Designing an antibody Fv against the mouse prothrombin kringle domain

The target is the kringle domain of mouse prothrombin: CLTERGRLYQGNLAVTTLGSPCLPWNSLPAKTLSKYQDFDPEVKLVENFCRNPDWDEEGAWCYVAGQPGDFEYCNLNY

The starting Fv, numbered sequentially along each chain, is: VH: QVQLQESGPGLVKPSETLSLTCTVSGFPVEYGYWHWVRQAPGKGLEWLGVILYNGNTFYNTPFTSRLTISVDTSKNQFSLKLSSVTAADTAVYYCARGPLRKEFHWGQGTLVTVSS VL: EIVLTQSPDFQSVTPKEKVTITCRASQSVERYLHWYQQKPDQSPKLLIKHAKTLQSGIPSRFSGSGSGTDFTLTINSLEAEDAATYYCQQTDTYPVTFGQGTKLEIK

The predicted pose of the binder on its target:
């Protein structure tokens, strides 16, 4: 279900629009994990799937490899 | 795209409460991450606080005793109340939206003068 | 609180030259630093988000670099319309904080 800029998306897409593999949500450094408490708890951060836990206007996203904090948006309009 | 417009009185007397409203278009106000920022004439930007989707607020330390941010879902608005104002509170006030770790989408700003 | 210190506070620059503005954070903000341009009587205008991503509609002469604590905004070949005050903003941690601003003037 692709509603509300992908906020309700619960699918298994794990690659960004730029082709980068998503990192598992639980694999990130403690500083980043600590920010999840400010996310919408109804958005379940499962494995490395694209999600929109902060209701980003550009849609679902994930963390990617690179510098700390790197993230990219996912295309859910397939 | 979210559109934000500040409204409220441009003049407030010292010791009274400054009250502003931000009208949100194109995005439901209940989704949270609504901020107030101000800029005194000729000065830099000062973040006042935020209200999240769950109603929790974070206020910048100097304002914790005077600031209230609230949401009115029936009007798709959020608001600022700053009590006990002085001339130091004269500024352009901006509303904005930005989830944590994301950039702000800004309103146009409204000047509030506290006349002593 | 994360303090952002910009350098310089003010710079008078010749058109067509390269301008570099720096922002140092008192602790790591990773990539969650954004650059804004502000002209008199206007709200801040986003130029660069997440340290180096150019916002749609912003001329390519603007670029950003850095991560962690040291960030740079670069304007290649300055134009007269770039006279403005520039701010860095971190959104990694509440309270959200801004640099003190860098005012650029032409000439």
């Amino acid at each position: 279900c692709l509603t509300e800029r992908g906020r309700l998306y619960q699918g298994n897409l794990a690659v960004t629009t730029l082709g980068s593999p998503c990192l598992p949500w639980n694999s990130l450094p403690a500083k980043t994990l600590s920010k999840y408490q400010d996310f919408d708890p109804e958005v379940k951060l499962v494995e490395n799937f694209c999600r929109n836990p902060d209701w980003d206007e550009e849609g679902a996203w994930c963390y990617v490899a690179g510098q700390p904090g790197d993230f990219e948006y996912c295309n859910l309009n397939y | 795209q979210v559109q934000l417009q500040e409204s409220g009185p441009g003049l407030v007397k010292p010791s009274e409460t400054l009250s502003l409203t931000c009208t949100v278009s194109g995005f439901p106000v209940e989704y949270g991450y609504w901020h107030w920022v101000r800029q005194a004439p000729g000065k830099g930007l000062e973040w006042l606080g935020v209200i999240l989707y769950n109603g929790n607020t974070f206020y910048n330390t100097p304002f914790t005793s005077r600031l209230t941010i609230s949401v009115d879902t029936s009007k798709n608005q959020f608001s600022l109340k700053l009590s006990s104002v002085t001339a130091a509170d004269t500024a352009v006030y901006y509303c904005a939206r930005g989830p944590l770790r994301k950039e702000f989408h800004w309103g146009q700003g409204t000047l509030v003068t506290v006349s002593s | 609180e994360i303090v952002l210190t910009q350098s310089p506070d003010f710079q008078s620059v010749t058109p067509k030259e390269k301008v570099t503005i720096t922002c140092r954070a008192s602790q790591s903000v990773e990539r969650y630093l954004h650059w804004y341009q502000q002209k008199p009587d206007q709200s801040p205008k986003l130029l660069i988000k997440h340290a180096k991503t150019l916002q749609s509609g912003i001329p390519s002469r603007f670029s950003g670099s850095g991560s962690g604590t040291d960030f740079t905004l670069t304007i290649n070949s300055l134009e007269a319309e770039d006279a403005a005050t520039y701010y860095c903003q971190q959104t990694d941690t509440y309270p959200v904080t801004f640099g003190q601003g860098t005012k650029l003037e032409i000439k």

All structures and binding outcomes here are computed predictions, not laboratory measurements.

What happens when the starting design takes VH p.Arg101Gly and VL p.Lys49Arg? Predicted binding is about the same, so the start remains the working design. Glycine gives up hydrogen bonds to target Thr32 and Tyr63 and most of the contact with Lys35, while VL Arg49 preserves a salt bridge to target Glu58. In this pose, VH Arg101 may contribute little.

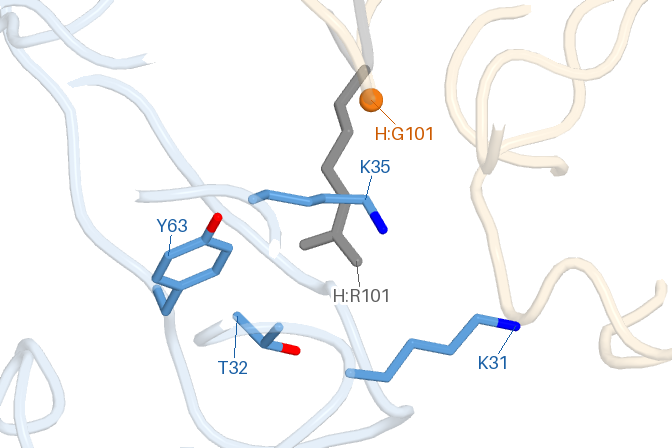
VH p.Arg101Gly, old side chain gray and new residue orange, with target Lys31, Thr32, Lys35 and Tyr63 in blue. Each close-up shows one of several predicted models, with close polar atoms joined by dashes; a bond that most other predictions lack is treated as absent in the text.

How do VH p.Tyr31Asp and VL p.Glu30Ile fare? They bring a predicted loss and are dropped. The tyrosine hydrogen-bonds to target Glu4 and lies against Trp55, and the glutamate touches target Pro68. Aspartate might repel Glu4, but the variant cannot be placed reliably, so the cause is uncertain.

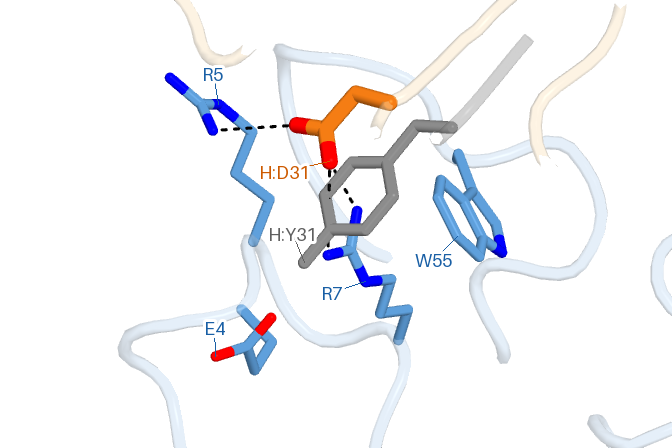
VH p.Tyr31Asp with target Glu4, Arg5, Arg7 and Trp55.

What is the effect of VH p.Tyr31Trp with VH p.Arg101His? The predicted effect is positive, and both enter the working design. Tryptophan loses the hydrogen bond to target Glu4 but spreads its larger ring across Glu4, Arg5, Arg7 and Trp55. Histidine stays against target Lys35 without arginine's hydrogen bonds. Broader packing may help, though neither mutation is tested alone.

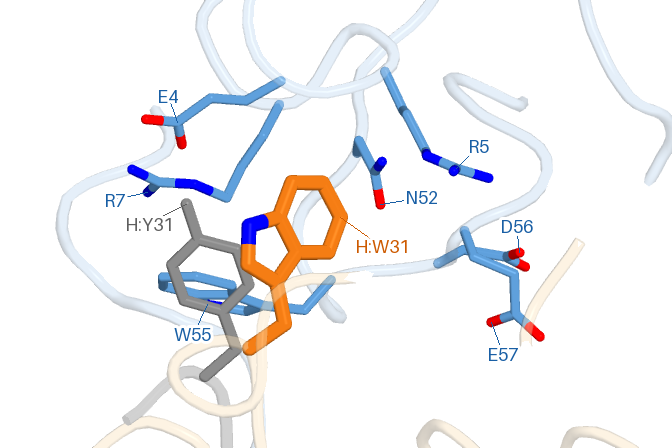
VH p.Tyr31Trp with target Glu4, Arg5, Arg7 and Trp55.

How does a variant with VL p.Glu30Tyr and VL p.Tyr32Asn compare? It scores below the working design and is set aside. VL Tyr30 extends contact from target Lys31 to Pro68 and Gly69. The short VL Asn32, however, loses the tyrosine's packing against target Lys35 and its hydrogen bond to the Gly69 backbone, which may outweigh the added contact.

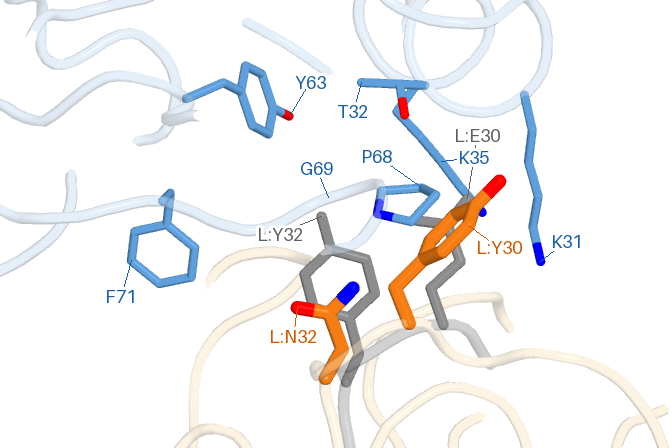
VL p.Glu30Tyr and p.Tyr32Asn with target Lys31, Lys35, Pro68, Gly69 and Phe71.

What about VL p.Glu30Val and VL p.Tyr32Gln at the same sites? Predicted binding is weaker, and neither is kept. Valine rests against target Lys31 and Pro68, while glutamine only grazes Gly69 and Phe71. Even this longer amide apparently cannot replace tyrosine's ring and hydroxyl.

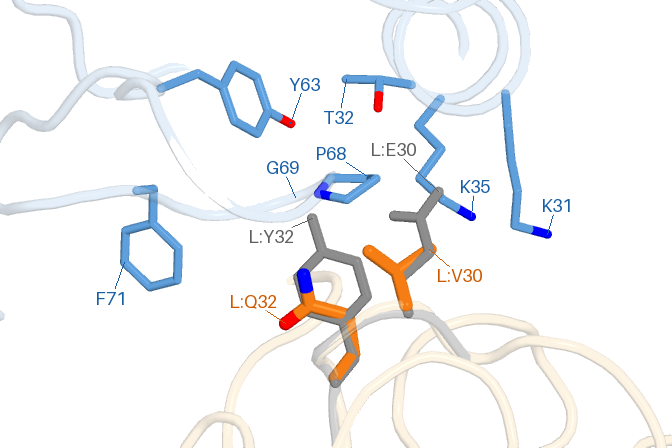
VL p.Glu30Val and p.Tyr32Gln with target Lys31, Pro68, Gly69 and Phe71.

What follows from VH p.Phe58Tyr and VH p.His101Arg? A large predicted gain makes this the working design. VH position 58, previously without a steady contact, now hydrogen-bonds to target Asp38. Where histidine lay against target Lys35, arginine forms salt bridges with Asp54 and Asp56 and packs against Trp61 and Phe71, quite unlike its placement in the starting design. Acids beside aromatic rings suit a long, cationic side chain. VH Lys102 also gains salt bridges to target Glu57 and Glu58 and a hydrogen bond to Tyr73, so the gain may have several sources.

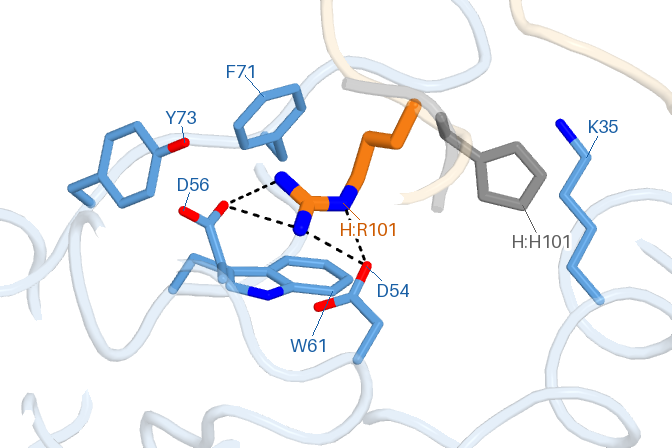
VH p.His101Arg with target Lys35, Asp54, Asp56, Trp61 and Phe71.

How does the complex respond to VH p.Tyr53Phe and VL p.Glu30Phe? The pair is predicted to stabilize it and is carried forward. VH Phe53 loses a hydrogen bond to the target Phe39 backbone but still lies against Phe39, Asp40 and Trp55. VL Phe30 gives up a salt bridge to target Lys35 and extends its packing from Lys31 and Pro68 to Gly69. VH Tyr33, Leu52 and Tyr58 gain contacts with target Asp38, which may help offset the lost polar bonds.

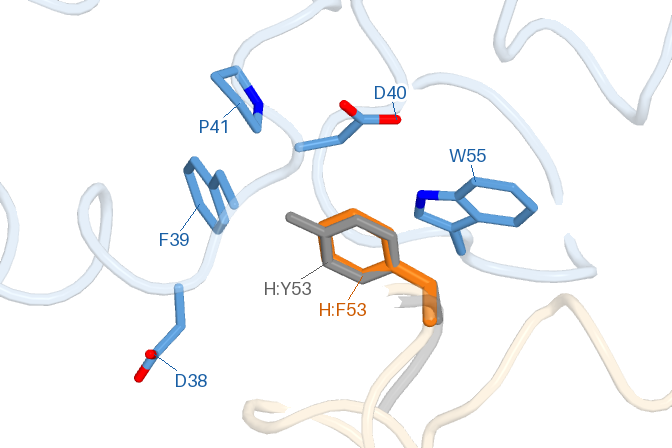
VH p.Tyr53Phe with target Asp38, Phe39, Asp40 and Trp55.

What do VH p.Trp31Val and VH p.Phe53Leu do? The predicted effect is roughly neutral, and the working design stands. Valine keeps only target Trp55, losing Glu4 and Arg5, and leucine keeps only target Asp40. VH Phe27 now meets target Trp55, perhaps compensating. Large rings seem dispensable at these two positions.

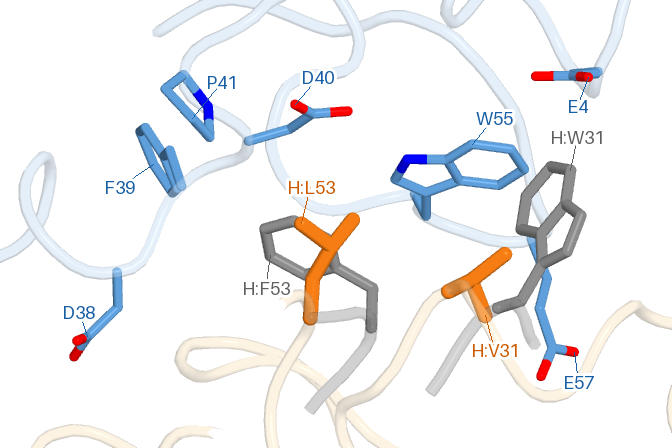
VH p.Trp31Val and p.Phe53Leu with target Glu4, Phe39, Asp40 and Trp55.

Where do VH p.Tyr33Asn and VL p.Ser28Trp lead? The result is a predicted loss, so both are discarded. The tyrosine hydrogen-bonds to the target Asp38 backbone and packs against Asp54 and Trp55, whereas asparagine hardly reaches Asp54. VL position 28 keeps its bond to target Lys31, made through the binder's backbone, leaving the missing tyrosine as the likelier cause.

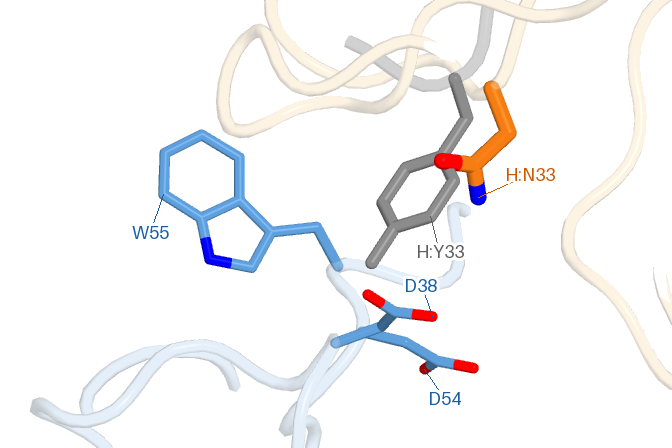
VH p.Tyr33Asn with target Asp38, Asp54 and Trp55.

How does VL p.Ser28Glu with VL p.Tyr32His perform? This variant scores below the working design and is not adopted. The backbone of VL position 28 again holds target Lys31. Histidine loses the hydrogen bond to target Gly69 and only brushes that residue and Phe71, suggesting that a smaller aromatic ring is not enough.

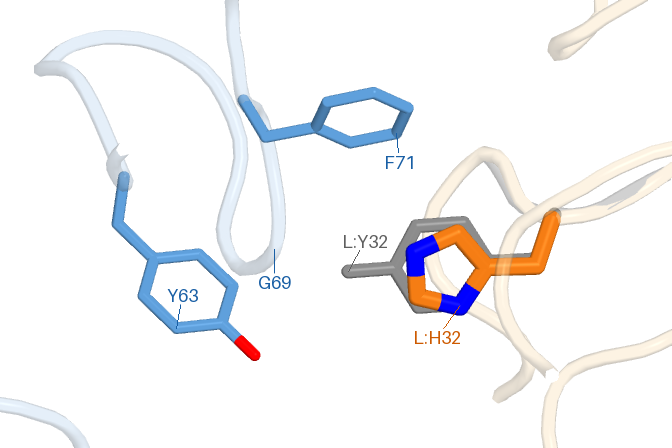
VL p.Tyr32His with target Tyr63, Gly69 and Phe71.

What comes of VH p.Tyr33Trp and VL p.Tyr32Lys? They are predicted to destabilize the complex and are left out. Tryptophan hydrogen-bonds to the backbone of target Asp54 instead of Asp38 and loses the tyrosine's packing. Lysine makes only glancing contact with target Leu33, Gln37 and Gly69, abandoning the Gly69 hydrogen bond and Phe71. Either mutation could be responsible.

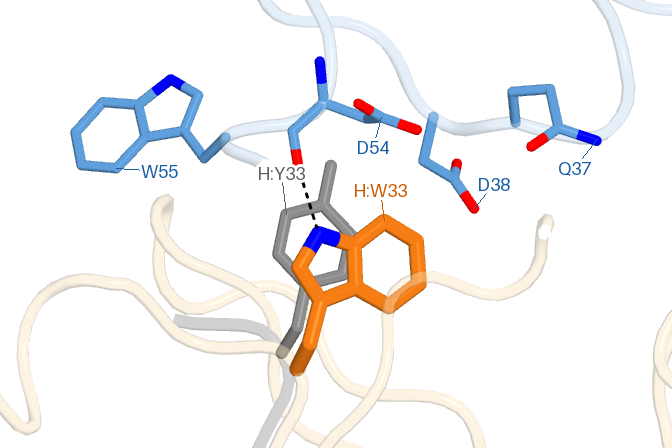
VH p.Tyr33Trp with target Gln37, Asp38, Asp54 and Trp55.

What happens with VH p.Arg101Pro and VL p.Arg31Lys? Predicted binding is much weaker, and the working design is retained. No reliable structure emerges, so the explanation rests on chemistry. Proline cannot reproduce arginine's salt bridges to target Asp54 and Asp56 and may distort the loop. Lysine at least preserves the charge that pairs VL position 31 with target Asp70.

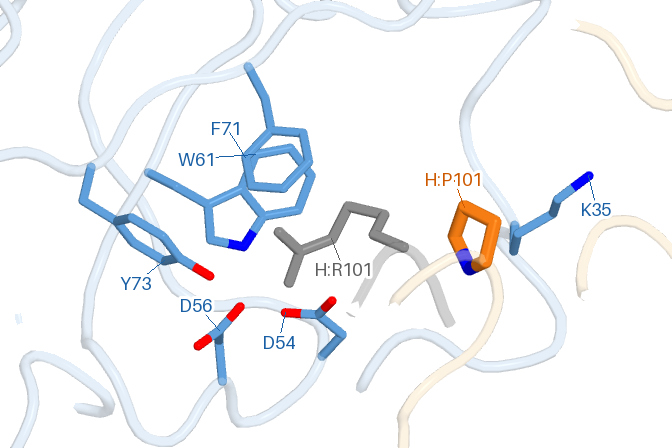
VH p.Arg101Pro with target Asp54, Asp56, Trp61 and Phe71.

What if VH p.Trp31Tyr and VL p.Phe30Glu restore two starting residues? The variant scores about level with the working design, which stays. The pose shifts, with tyrosine regaining its hydrogen bond to target Glu4 but not touching Arg5. Glutamate forms a salt bridge with target Lys31 and a hydrogen bond to the Gly69 backbone. Polar bonds appear to stand in for lost packing.

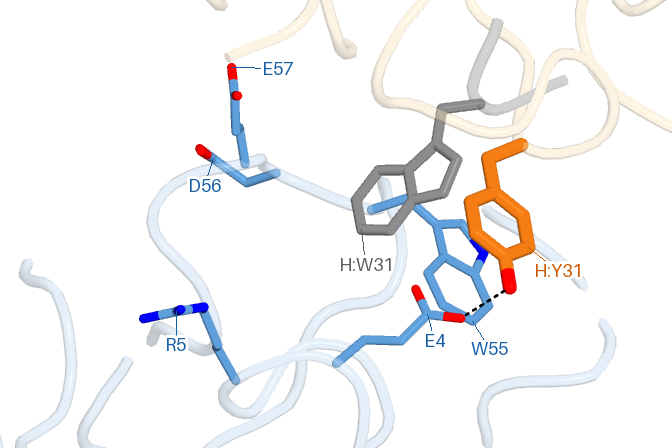
VH p.Trp31Tyr with target Glu4, Arg5 and Trp55.

How do VH p.Glu30Arg and VH p.Lys102Phe affect the design? The predicted effect is strongly negative, and neither is retained. VH position 30 goes from skimming target Trp55 to a salt bridge with Glu4. Phenylalanine packs against target Asp56 and Phe71 but forfeits lysine's salt bridges to Asp56, Glu57 and Glu58 and its hydrogen bond to Tyr73. Removing a positive charge from this acidic loop probably dominates.

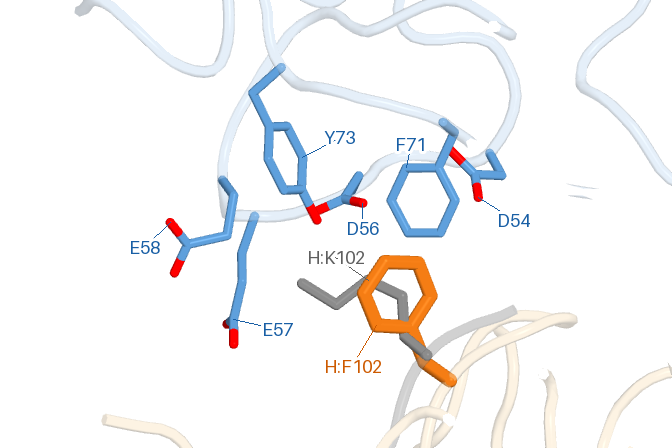
VH p.Lys102Phe with target Asp56, Glu57, Glu58, Phe71 and Tyr73.

What results from VH p.Tyr58Glu with VL p.Phe30Glu? There is a large predicted loss, and the variant is dropped. VH Glu58 loses the tyrosine's hydrogen bond and packing with target Asp38, whose charge may repel it. VL Glu30 keeps target Pro68 but loses Lys31 and Gly69. Because that VL mutation is tolerated in an earlier pairing, suspicion falls mainly on VH position 58.

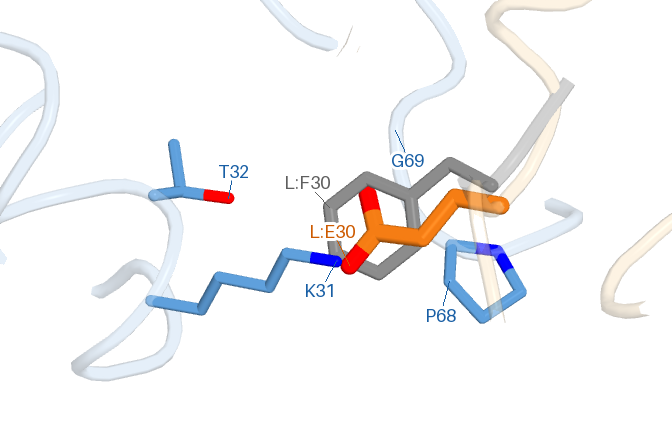
VL p.Phe30Glu with target Lys31, Thr32, Pro68 and Gly69.

The best design overall carries VH p.Tyr31Trp, VH p.Tyr53Phe, VH p.Phe58Tyr and VL p.Glu30Phe, with VH position 101 back to arginine. Its predicted binding is much stronger than the starting design's, and its interface is modelled with confidence.

Its sequence is: VH: QVQLQESGPGLVKPSETLSLTCTVSGFPVEWGYWHWVRQAPGKGLEWLGVILFNGNTYYNTPFTSRLTISVDTSKNQFSLKLSSVTAADTAVYYCARGPLRKEFHWGQGTLVTVSS VL: EIVLTQSPDFQSVTPKEKVTITCRASQSVFRYLHWYQQKPDQSPKLLIKHAKTLQSGIPSRFSGSGSGTDFTLTINSLEAEDAATYYCQQTDTYPVTFGQGTKLEIK

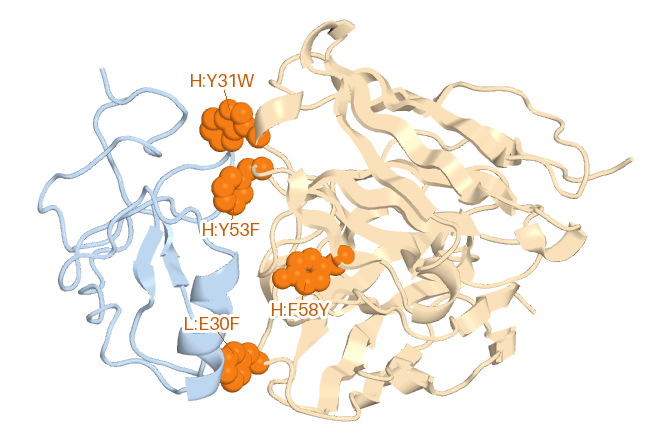
The final complex, with the target pale blue, the binder pale orange and side chains that differ from the start as orange spheres.

Against this target, the predictions favor long, positive side chains at the acidic loop from Asp54 to Glu58. VH Arg101 and Lys102 supply them, although the arginine seems to matter only once it reaches that loop and target Trp61 and Phe71. They also favor tyrosines that combine packing with hydrogen bonding: VH Tyr33 and Tyr58 at target Asp38, and VL Tyr32 at target Gly69 and Phe71. VH positions 31 and 53 and VL position 30 look more permissive, accepting aromatic rings as well as some smaller or polar residues.

Since the mutations come in pairs, individual roles remain inferences. With that caution, the predictions argue against proline at VH 101, losing the charge at VH 102, replacing VH Tyr33 or VL Tyr32, and placing acids at VH 31 or VH 58, where they would face the target's own acidic residues.